# Design review: a minibinder for a Thermoprotei metal-dependent transcriptional regulator

The binder covers a mostly helical surface of its target, a metal-dependent transcriptional regulator from Thermoprotei. One side of this surface comes from early in the target chain and sets aliphatic side chains among charged ones. The other comes from later helices and carries several acidic residues, an arginine and a phenylalanine.

Target sequence: MVSKREEEYLEAIHILLMEKNVVRVKDLARILKVRAPTVVEFLEKLSRKGLVKYEKRELITLTDRGREIAEEIYRRHILLRDFLSEVLGVPFDQAEEDACNMEHSISDETLKRLEKLFEYIKRNPSLLKEIRCFIKSVKA

Starting binder, 75 residues: SEAEERRAQLESHYRSLAEQYKAKKAEKAAAGEDSDDEELDNEIGDLEKKMLRARVYMKSQGIDSDPILEEVEAQ

Predicted structure:
């Protein structure tokens, strides 16, 4: 089982690897807002779980399993952001922020059902329009 | 089109983050870079993480984020 904090590490490594070829302990420490010794301890833990390759301190990468998990978390973000913005009409900046806060906390069961609902709504443009009109008509 | 609207949303979001980042960095510089303001440092780090995520996603969608950052920094 992968904890919420472990997911945050895997996602951070994944994102950094997509931008640059080399990920260092200092890069993770900076964006995760923790000290380097804490990062090393977590990387060793993730390595023992077969999720990260951290055998030479210069080379932090994901195993195939670790990348699958990180890609799933990334996919969760996009799905949540798009549902919030497209179906609920949440302003895009707020939808991005809310997706960040939700992506590690939402259960697989809830997300699967949400994805099915989103797919159904997207297949039916007239239904999406009706939903959006209804949501706009509900005033505080 | 929906694609053009999504591109504009992504670019606007990244520009907003870059502007916030520039403002926070200026606040840090004004306080002295050796200042002990943990909340300000956390805010700067959080913006850096959000900007990284946005750049990576924009790249995956074929959108160049560099011009946006250059414009904000030149202001």
């Amino acid at each position: 089982m992968v904890s919420k904090r472990e997911e945050e590490y895997l996602e951070a490594i994944h994102i950094l690897l997509m931008e640059k070829n080399v990920v260092r302990v200092k890069d993770l420490a900076r964006i995760l807002k923790v000290r380097a010794p804490t990062v090393v301890e977590f990387l060793e833990k993730l390595s023992r779980k077969g999720l990260v390759k951290y055998e030479k301190r210069e080379l932090i990468t994901l195993t195939d399993r670790g990348r699958e998990i990180a890609e799933e978390i990334y996919r969760r973000h996009i799905l949540l952001r798009d549902f919030l913005s497209e179906v609920l009409g949440v302003p895009f900046d707020q939808a991005e922020e809310d997706a960040c806060n939700m992506e590690h906390s939402i259960s697989d069961e809830t997300l699967k059902r949400l994805e099915k609902l989103f797919e159904y709504i997207k297949r039916n443009p007239s239904l999406l329009k009706e939903i959006r009109c209804f949501i706009k008509s509900v005033k505080a | 089109s929906e694609a053009e609207e999504r591109r504009a949303q992504l670019e606007s979001h990244y520009r907003s983050l870059a502007e916030q980042y520039k403002a926070k960095k200026a606040e840090k510089a004004a306080a002295g870079e050796d200042s002990d303001d943990e909340e300000l440092d956390n805010e700067i780090g959080d913006l850096e993480k959000k900007m990284l995520r946005a750049r990576v996603y924009m790249k995956s969608q074929g959108i160049d984020s560099d011009p946006i950052l250059e414009e904000v920094e030149a202001q």

Binder helix 1 lies against target D82, E86 and F92, while helix 2 runs from target R30 and K33, past I15 and E19, to I78 and R81. Every structure and outcome here reflects a computational prediction of the interface, with no laboratory measurement behind it. Each mutant is built on and compared with the reference, meaning the best design so far, and swaps always refer to binder residues.

## Helix 1 and the target's acidic patch

The first mutant carries A3→E and is predicted to bind about as strongly as the reference. Neither alanine nor glutamate at this helix 1 position makes a lasting contact with the target, so the added charge probably has little to act on. The swap is not kept.

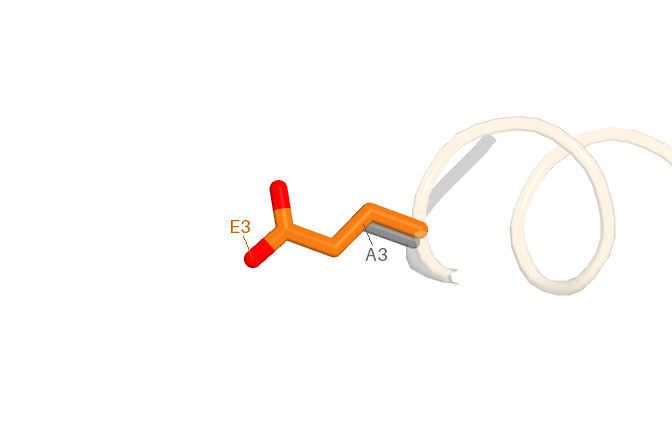
A3→E, with the old side chain in gray and the new one in orange; target residues, blue in the close-ups, are too distant to appear here. These views use one predicted model apiece and draw its polar contacts as dashes; the text counts only contacts that most of the models share.

For the R6→Y mutant, predicted binding strength stays about level. Binder R6, on helix 1, forms salt bridges with target D82 and E86 and rests against F92, but also sits near the like charge of target R81. Tyrosine instead lies against D82 and hydrogen bonds to it and to R81. Elsewhere, binder V56 gains contact with target E19, and binder Y57 loses its hydrogen bond to target R81. Gains and losses plausibly cancel, and R6 stays.

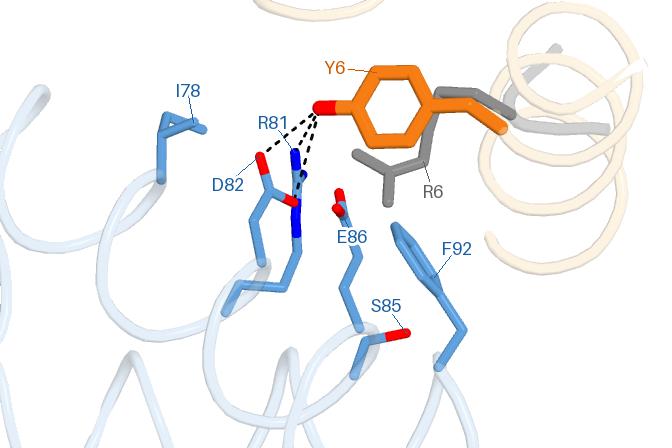
R6→Y beside target I78, R81, D82, S85, E86 and F92.

## Helix 2 opposite target M18, E19 and R81

When V56→A is applied, binding is expected to weaken. Alanine on helix 2 still touches target M18, as valine does, but binder L52 loses its contact with target I15. Valine's two extra methyl groups probably help fill this hydrophobic patch and seat the helix. V56 is retained.

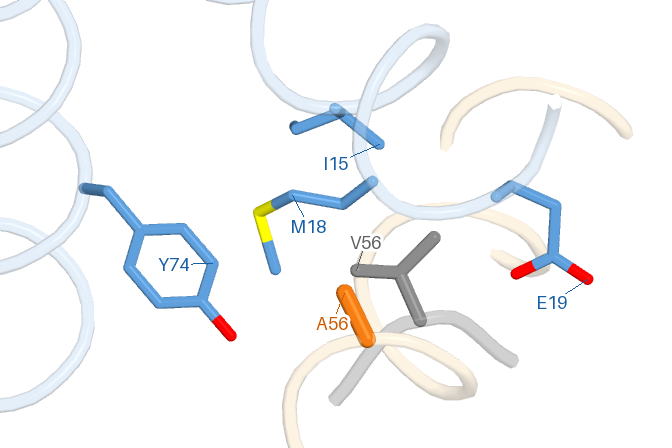
V56→A with target I15, M18, E19 and Y74.

Against the reference, R6→A/R55→Q is predicted to be far worse. It removes the arginines that pair with target D82 and E86 from helix 1 and with target E19 from helix 2. The mutant cannot be placed reliably on the target, so its new contacts are unknown. Since position 6 tolerates tyrosine, suspicion falls on losing R55, though alanine may be too small a replacement for R6. Both swaps are dropped.

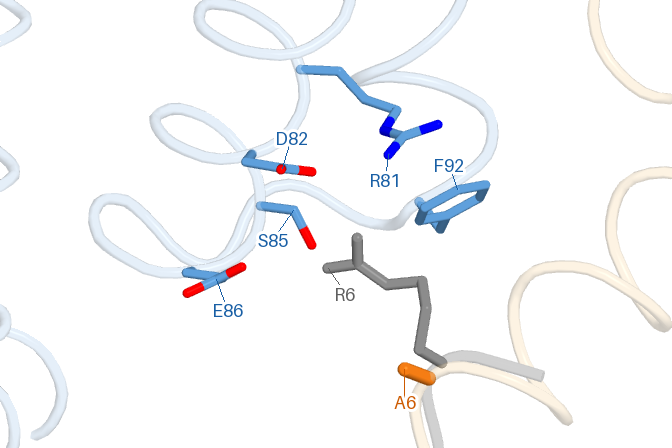
The R6→A swap with target R81, D82, S85, E86 and F92.

Next comes R55→H/Y57→W, which is modelled as binding far more weakly than the reference. Before the swaps, binder R55 pairs with target E19, while binder Y57 lies against target I78 and R81 and hydrogen bonds to the latter. Afterwards, no dependable binding arrangement emerges. Histidine is shorter than arginine and mostly neutral, and tryptophan is bulkier than tyrosine and lacks its hydroxyl, so either could be responsible. Neither is kept.

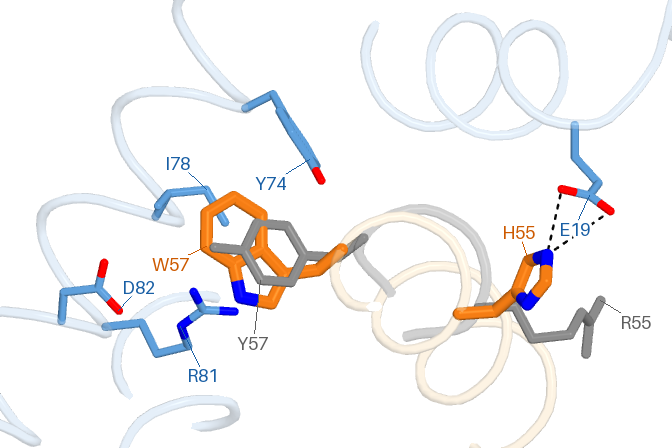
R55→H/Y57→W with target E19, Y74, I78, R81 and D82.

## Helix 2 beside target I31 and K33

For the G45→P mutant, predicted binding strength grows. Glycine makes no consistent target contact, whereas the proline ring rests against K33 in a target loop. Proline often disrupts helices, but this spot in helix 2 appears to accept it, and the added surface or a stiffer backbone may explain the gain. This mutant becomes the reference.

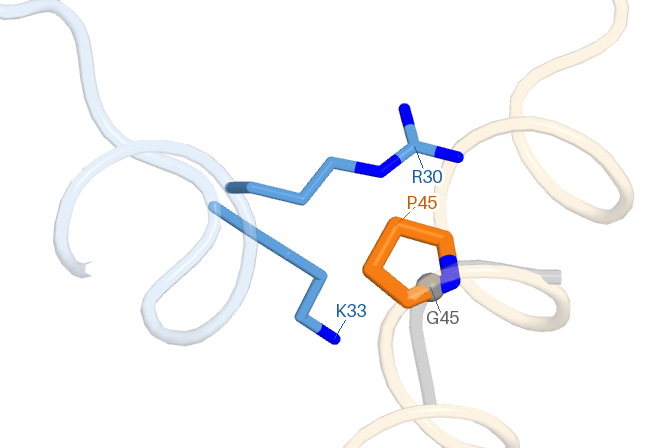
G45→P next to target R30 and K33.

With Q9→E/K49→Y applied, the modelled hold on the target strengthens. Position 9 on helix 1 touches target F92 with either side chain. On helix 2, K49 reaches only target I31, while tyrosine spans A12, I15 and I31. Binder R6, P45 and R53 gain contacts with target F92, R30 and I15 respectively, and binder V56 loses one with I15. An aromatic ring covering a nonpolar patch is the likelier explanation, although neither swap is tested alone. Both pass into the new reference.

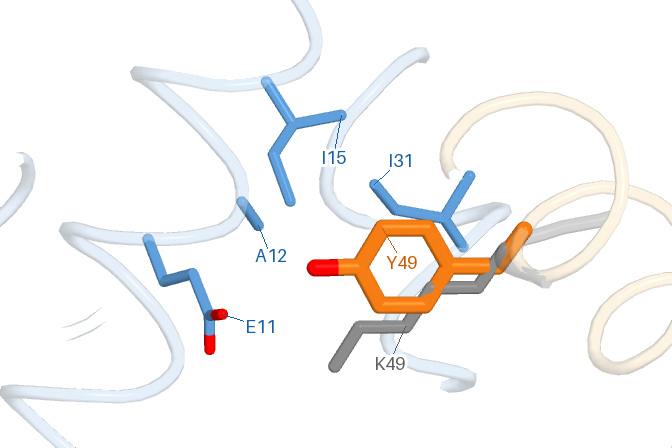
The K49→Y swap with target E11, A12, I15 and I31.

## The surface around target H77 and R81

Set against this reference, Y57→S is predicted to be worse. Serine only grazes target Y74 and R81, giving up tyrosine's packing against I78 and R81 and its hydrogen bond. Binder R53 also loses its hydrogen bond to target H77, and binder P45 parts from target K33, suggesting that the ring helps position much of helix 2. Y57 stays.

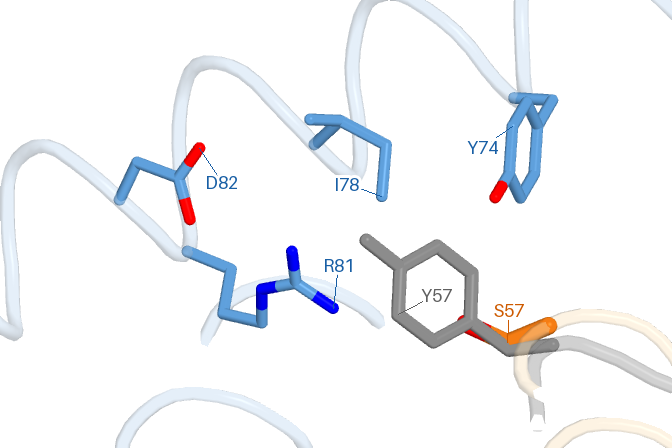
Y57→S with target Y74, I78, R81 and D82.

The R6→H/R53→T mutant is predicted to bind more weakly than the reference. Histidine keeps the contact with target F92 but forms neither of arginine's salt bridges. On helix 2, R53 pairs with target E11, lies along I15 and hydrogen bonds to H77, whereas threonine merely brushes I15. Binder P45 also leaves target K33. The lost reach at position 53 is a plausible cause, but its effect cannot be separated from that of H6. Both swaps are discarded.

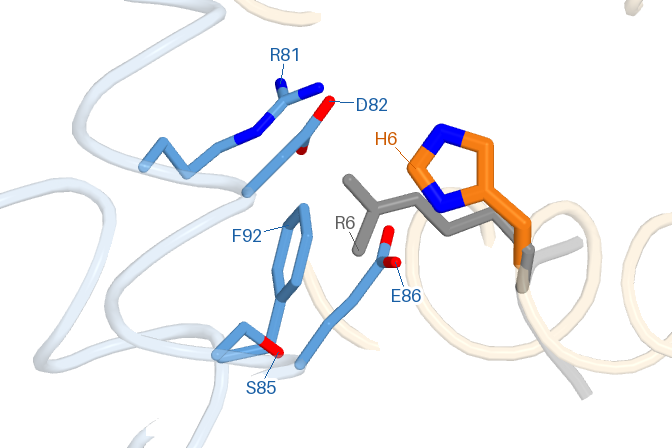
The R6→H swap with target R81, D82, S85, E86 and F92.

For the R6→K mutant, computed binding strength holds roughly steady. Lysine preserves the salt bridges to target D82 and E86 and remains near R81, but no longer touches F92. That contact appears dispensable when the charge pairs remain. The reference keeps R6.

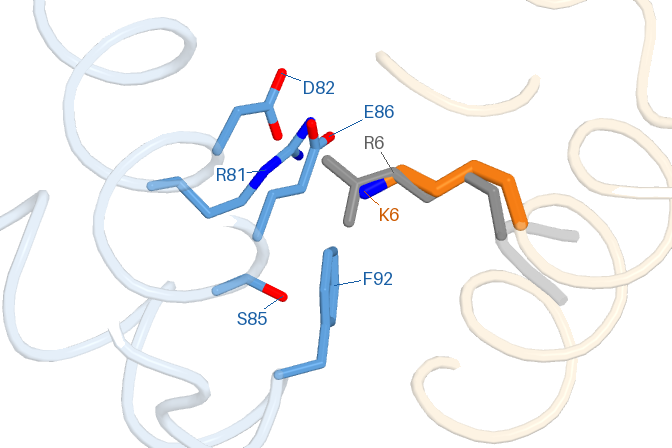
R6→K with target R81, D82, S85, E86 and F92.

When R6→K/N42→V is applied, predicted binding again changes little. Lysine behaves as before, and valine on helix 2 meets target K33 as asparagine does, although binder P45 loses its own contact there. Given the result for R6→K alone, position 42 seems not to need its amide. Neither swap is adopted.

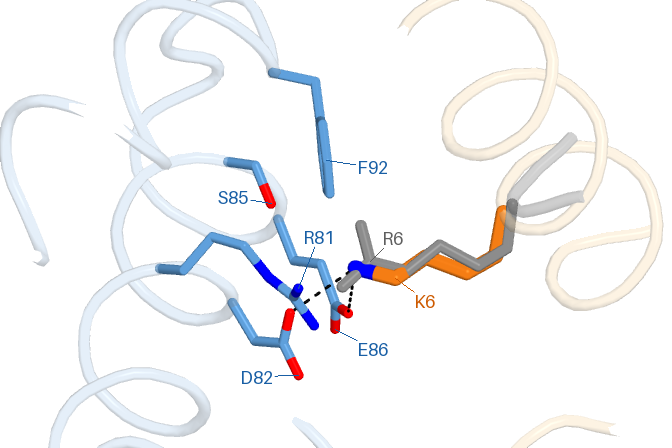
The R6→K swap of the double mutant, near target R81, D82, E86 and F92.

Compared with the reference, R55→V/Y57→H comes out far worse in the prediction. Valine touches target E19 but cannot form arginine's salt bridge, and histidine sits against target Y74 and H77 in place of I78 and R81. Binder L52 trades target I15 for K20, binder V56 picks up target I15 and E19, and binder P45 and D46 both lose target K33. The pattern suggests that helix 2 shifts, through either swap or both. The reference stands.

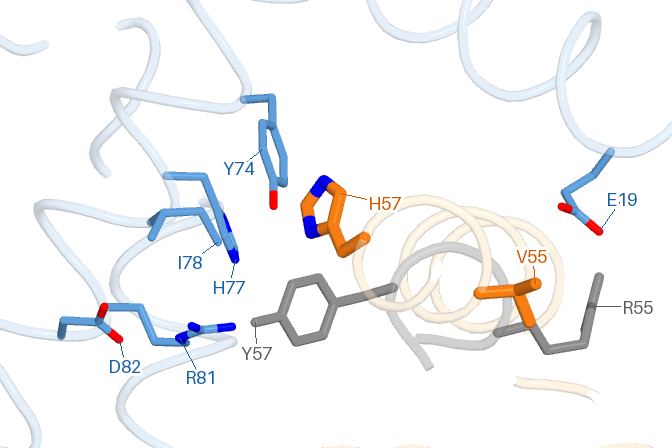
R55→V/Y57→H with target E19, Y74, H77, I78, R81 and D82.

The Y49→I/Y57→W mutant is expected to bind far more weakly than the reference. Isoleucine retains target I31 but misses A12 and I15, while tryptophan still covers target I78 and R81 without tyrosine's hydrogen bond. Binder H13, P45 and D46 lose target E96, R30 and K33 respectively. Each swap gives up something a tyrosine supplies, so both may contribute, and both tyrosines stay.

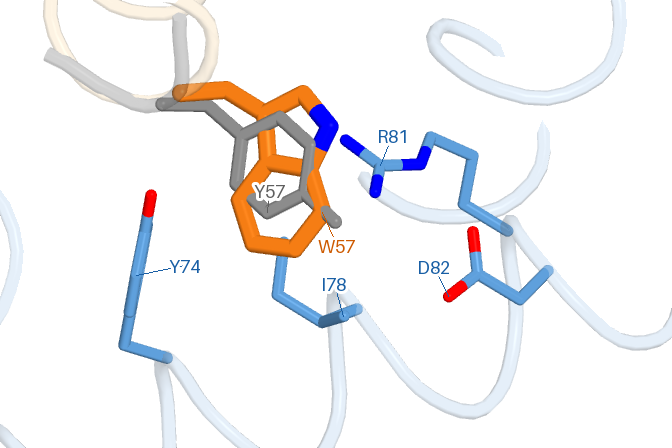
The Y57→W swap with target Y74, I78, R81 and D82.

## The flanks at target D93, R30 and E19

For the H13→A mutant, predicted binding strength persists at about the same level. Histidine on helix 1 contacts target F92, D93 and E96 and hydrogen bonds to D93, while alanine touches only F92. The lost contacts do not explain so even a result, though they may be worth little in competition with water. H13 remains.

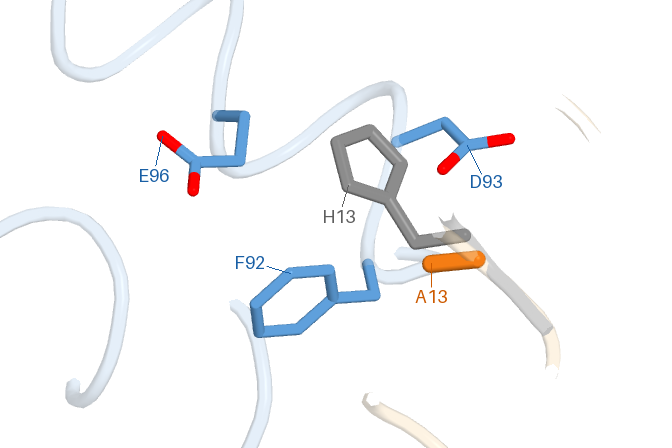
H13→A with target F92, D93 and E96.

When H13→F/E48→W is applied, binding is expected to weaken sharply. Phenylalanine keeps histidine's neighbours but not its hydrogen bond. On helix 2, tryptophan exchanges glutamate's salt bridge with target R30 for contacts with target K20 and I31. Binder V56 gains target I15 and E19, while binder P45 and D46 lose target K33. Because alanine at position 13 does without the hydrogen bond, E48→W is the stronger suspect, though a cost from phenylalanine cannot be excluded. Neither is kept.

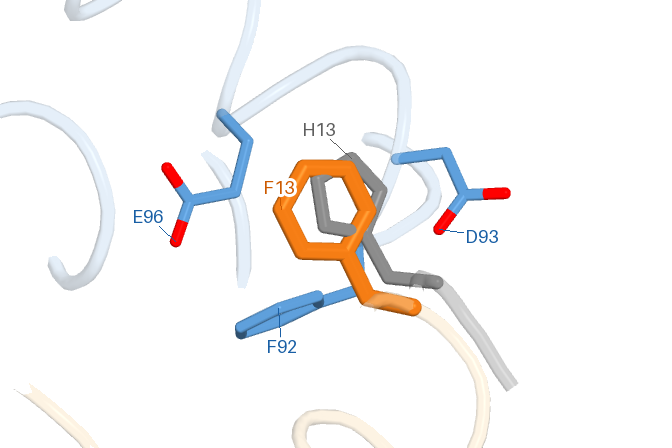
The H13→F swap with target F92, D93 and E96.

Relative to the reference, L52→K/Y57→F is predicted to be far worse. Leucine lies against target I15, L16 and E19, whereas lysine gives up I15 and adds a salt bridge to E19. Phenylalanine, lacking the hydroxyl, moves from target I78 and R81 to Y74 and H77. Binder V56 gains target I15, and binder P45 and D46 again lose target K33. The new charge pair apparently cannot offset lost hydrophobic contact, the displaced ring, or both. The reference is unchanged.

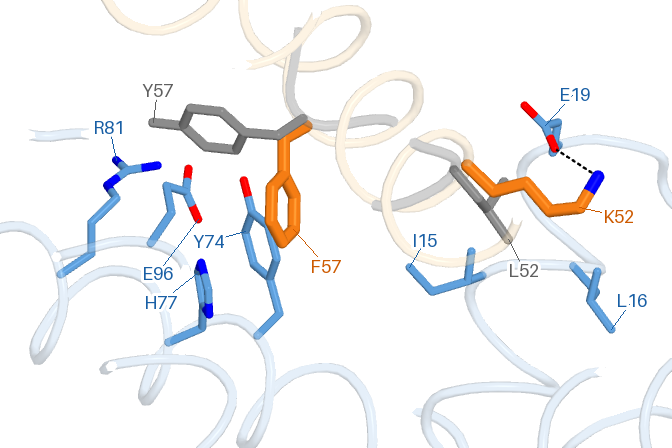
L52→K/Y57→F with target I15, L16, E19, Y74, H77, R81 and E96.

## The whole interface

The best design carries Q9→E/G45→P/K49→Y. It is predicted to bind far better than the starting design, and its interface is modelled with confidence.

Final sequence: SEAEERRAELESHYRSLAEQYKAKKAEKAAAGEDSDDEELDNEIPDLEYKMLRARVYMKSQGIDSDPILEEVEAQ

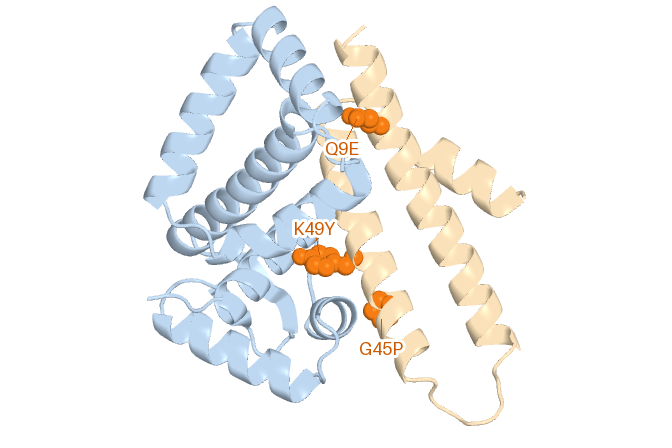
The final complex, with the target in pale blue, the binder in pale orange and the side chains that differ from the start as orange spheres.

The predictions favor a binder anchored by helix 2, with substantial nonpolar side chains over target A12, I15, L16, M18 and I31. That means tyrosine at binder position 49, leucine at 52 and valine at 56, flanked by proline at 45 against target K33 and tyrosine at 57 against target I78 and R81. Single swaps support the choices at 45, 56 and 57, while those at 49 and 52 rest on double mutants.

Around this core, the favored design matches charges: binder D46 with target K33, E48 with target R30, R53 with target E11, and R55 with target E19. None of these pairs is tested alone, but every mutant lacking R55 fares far worse. Helix 1 looks more forgiving, accepting glutamate at 3, lysine or tyrosine at 6, and alanine at 13.

The predictions argue against shrinking binder V56 or Y57. More tentatively, they disfavor putting another aromatic residue at 57, placing a charge at 52, or giving up the salt bridges of helix 2.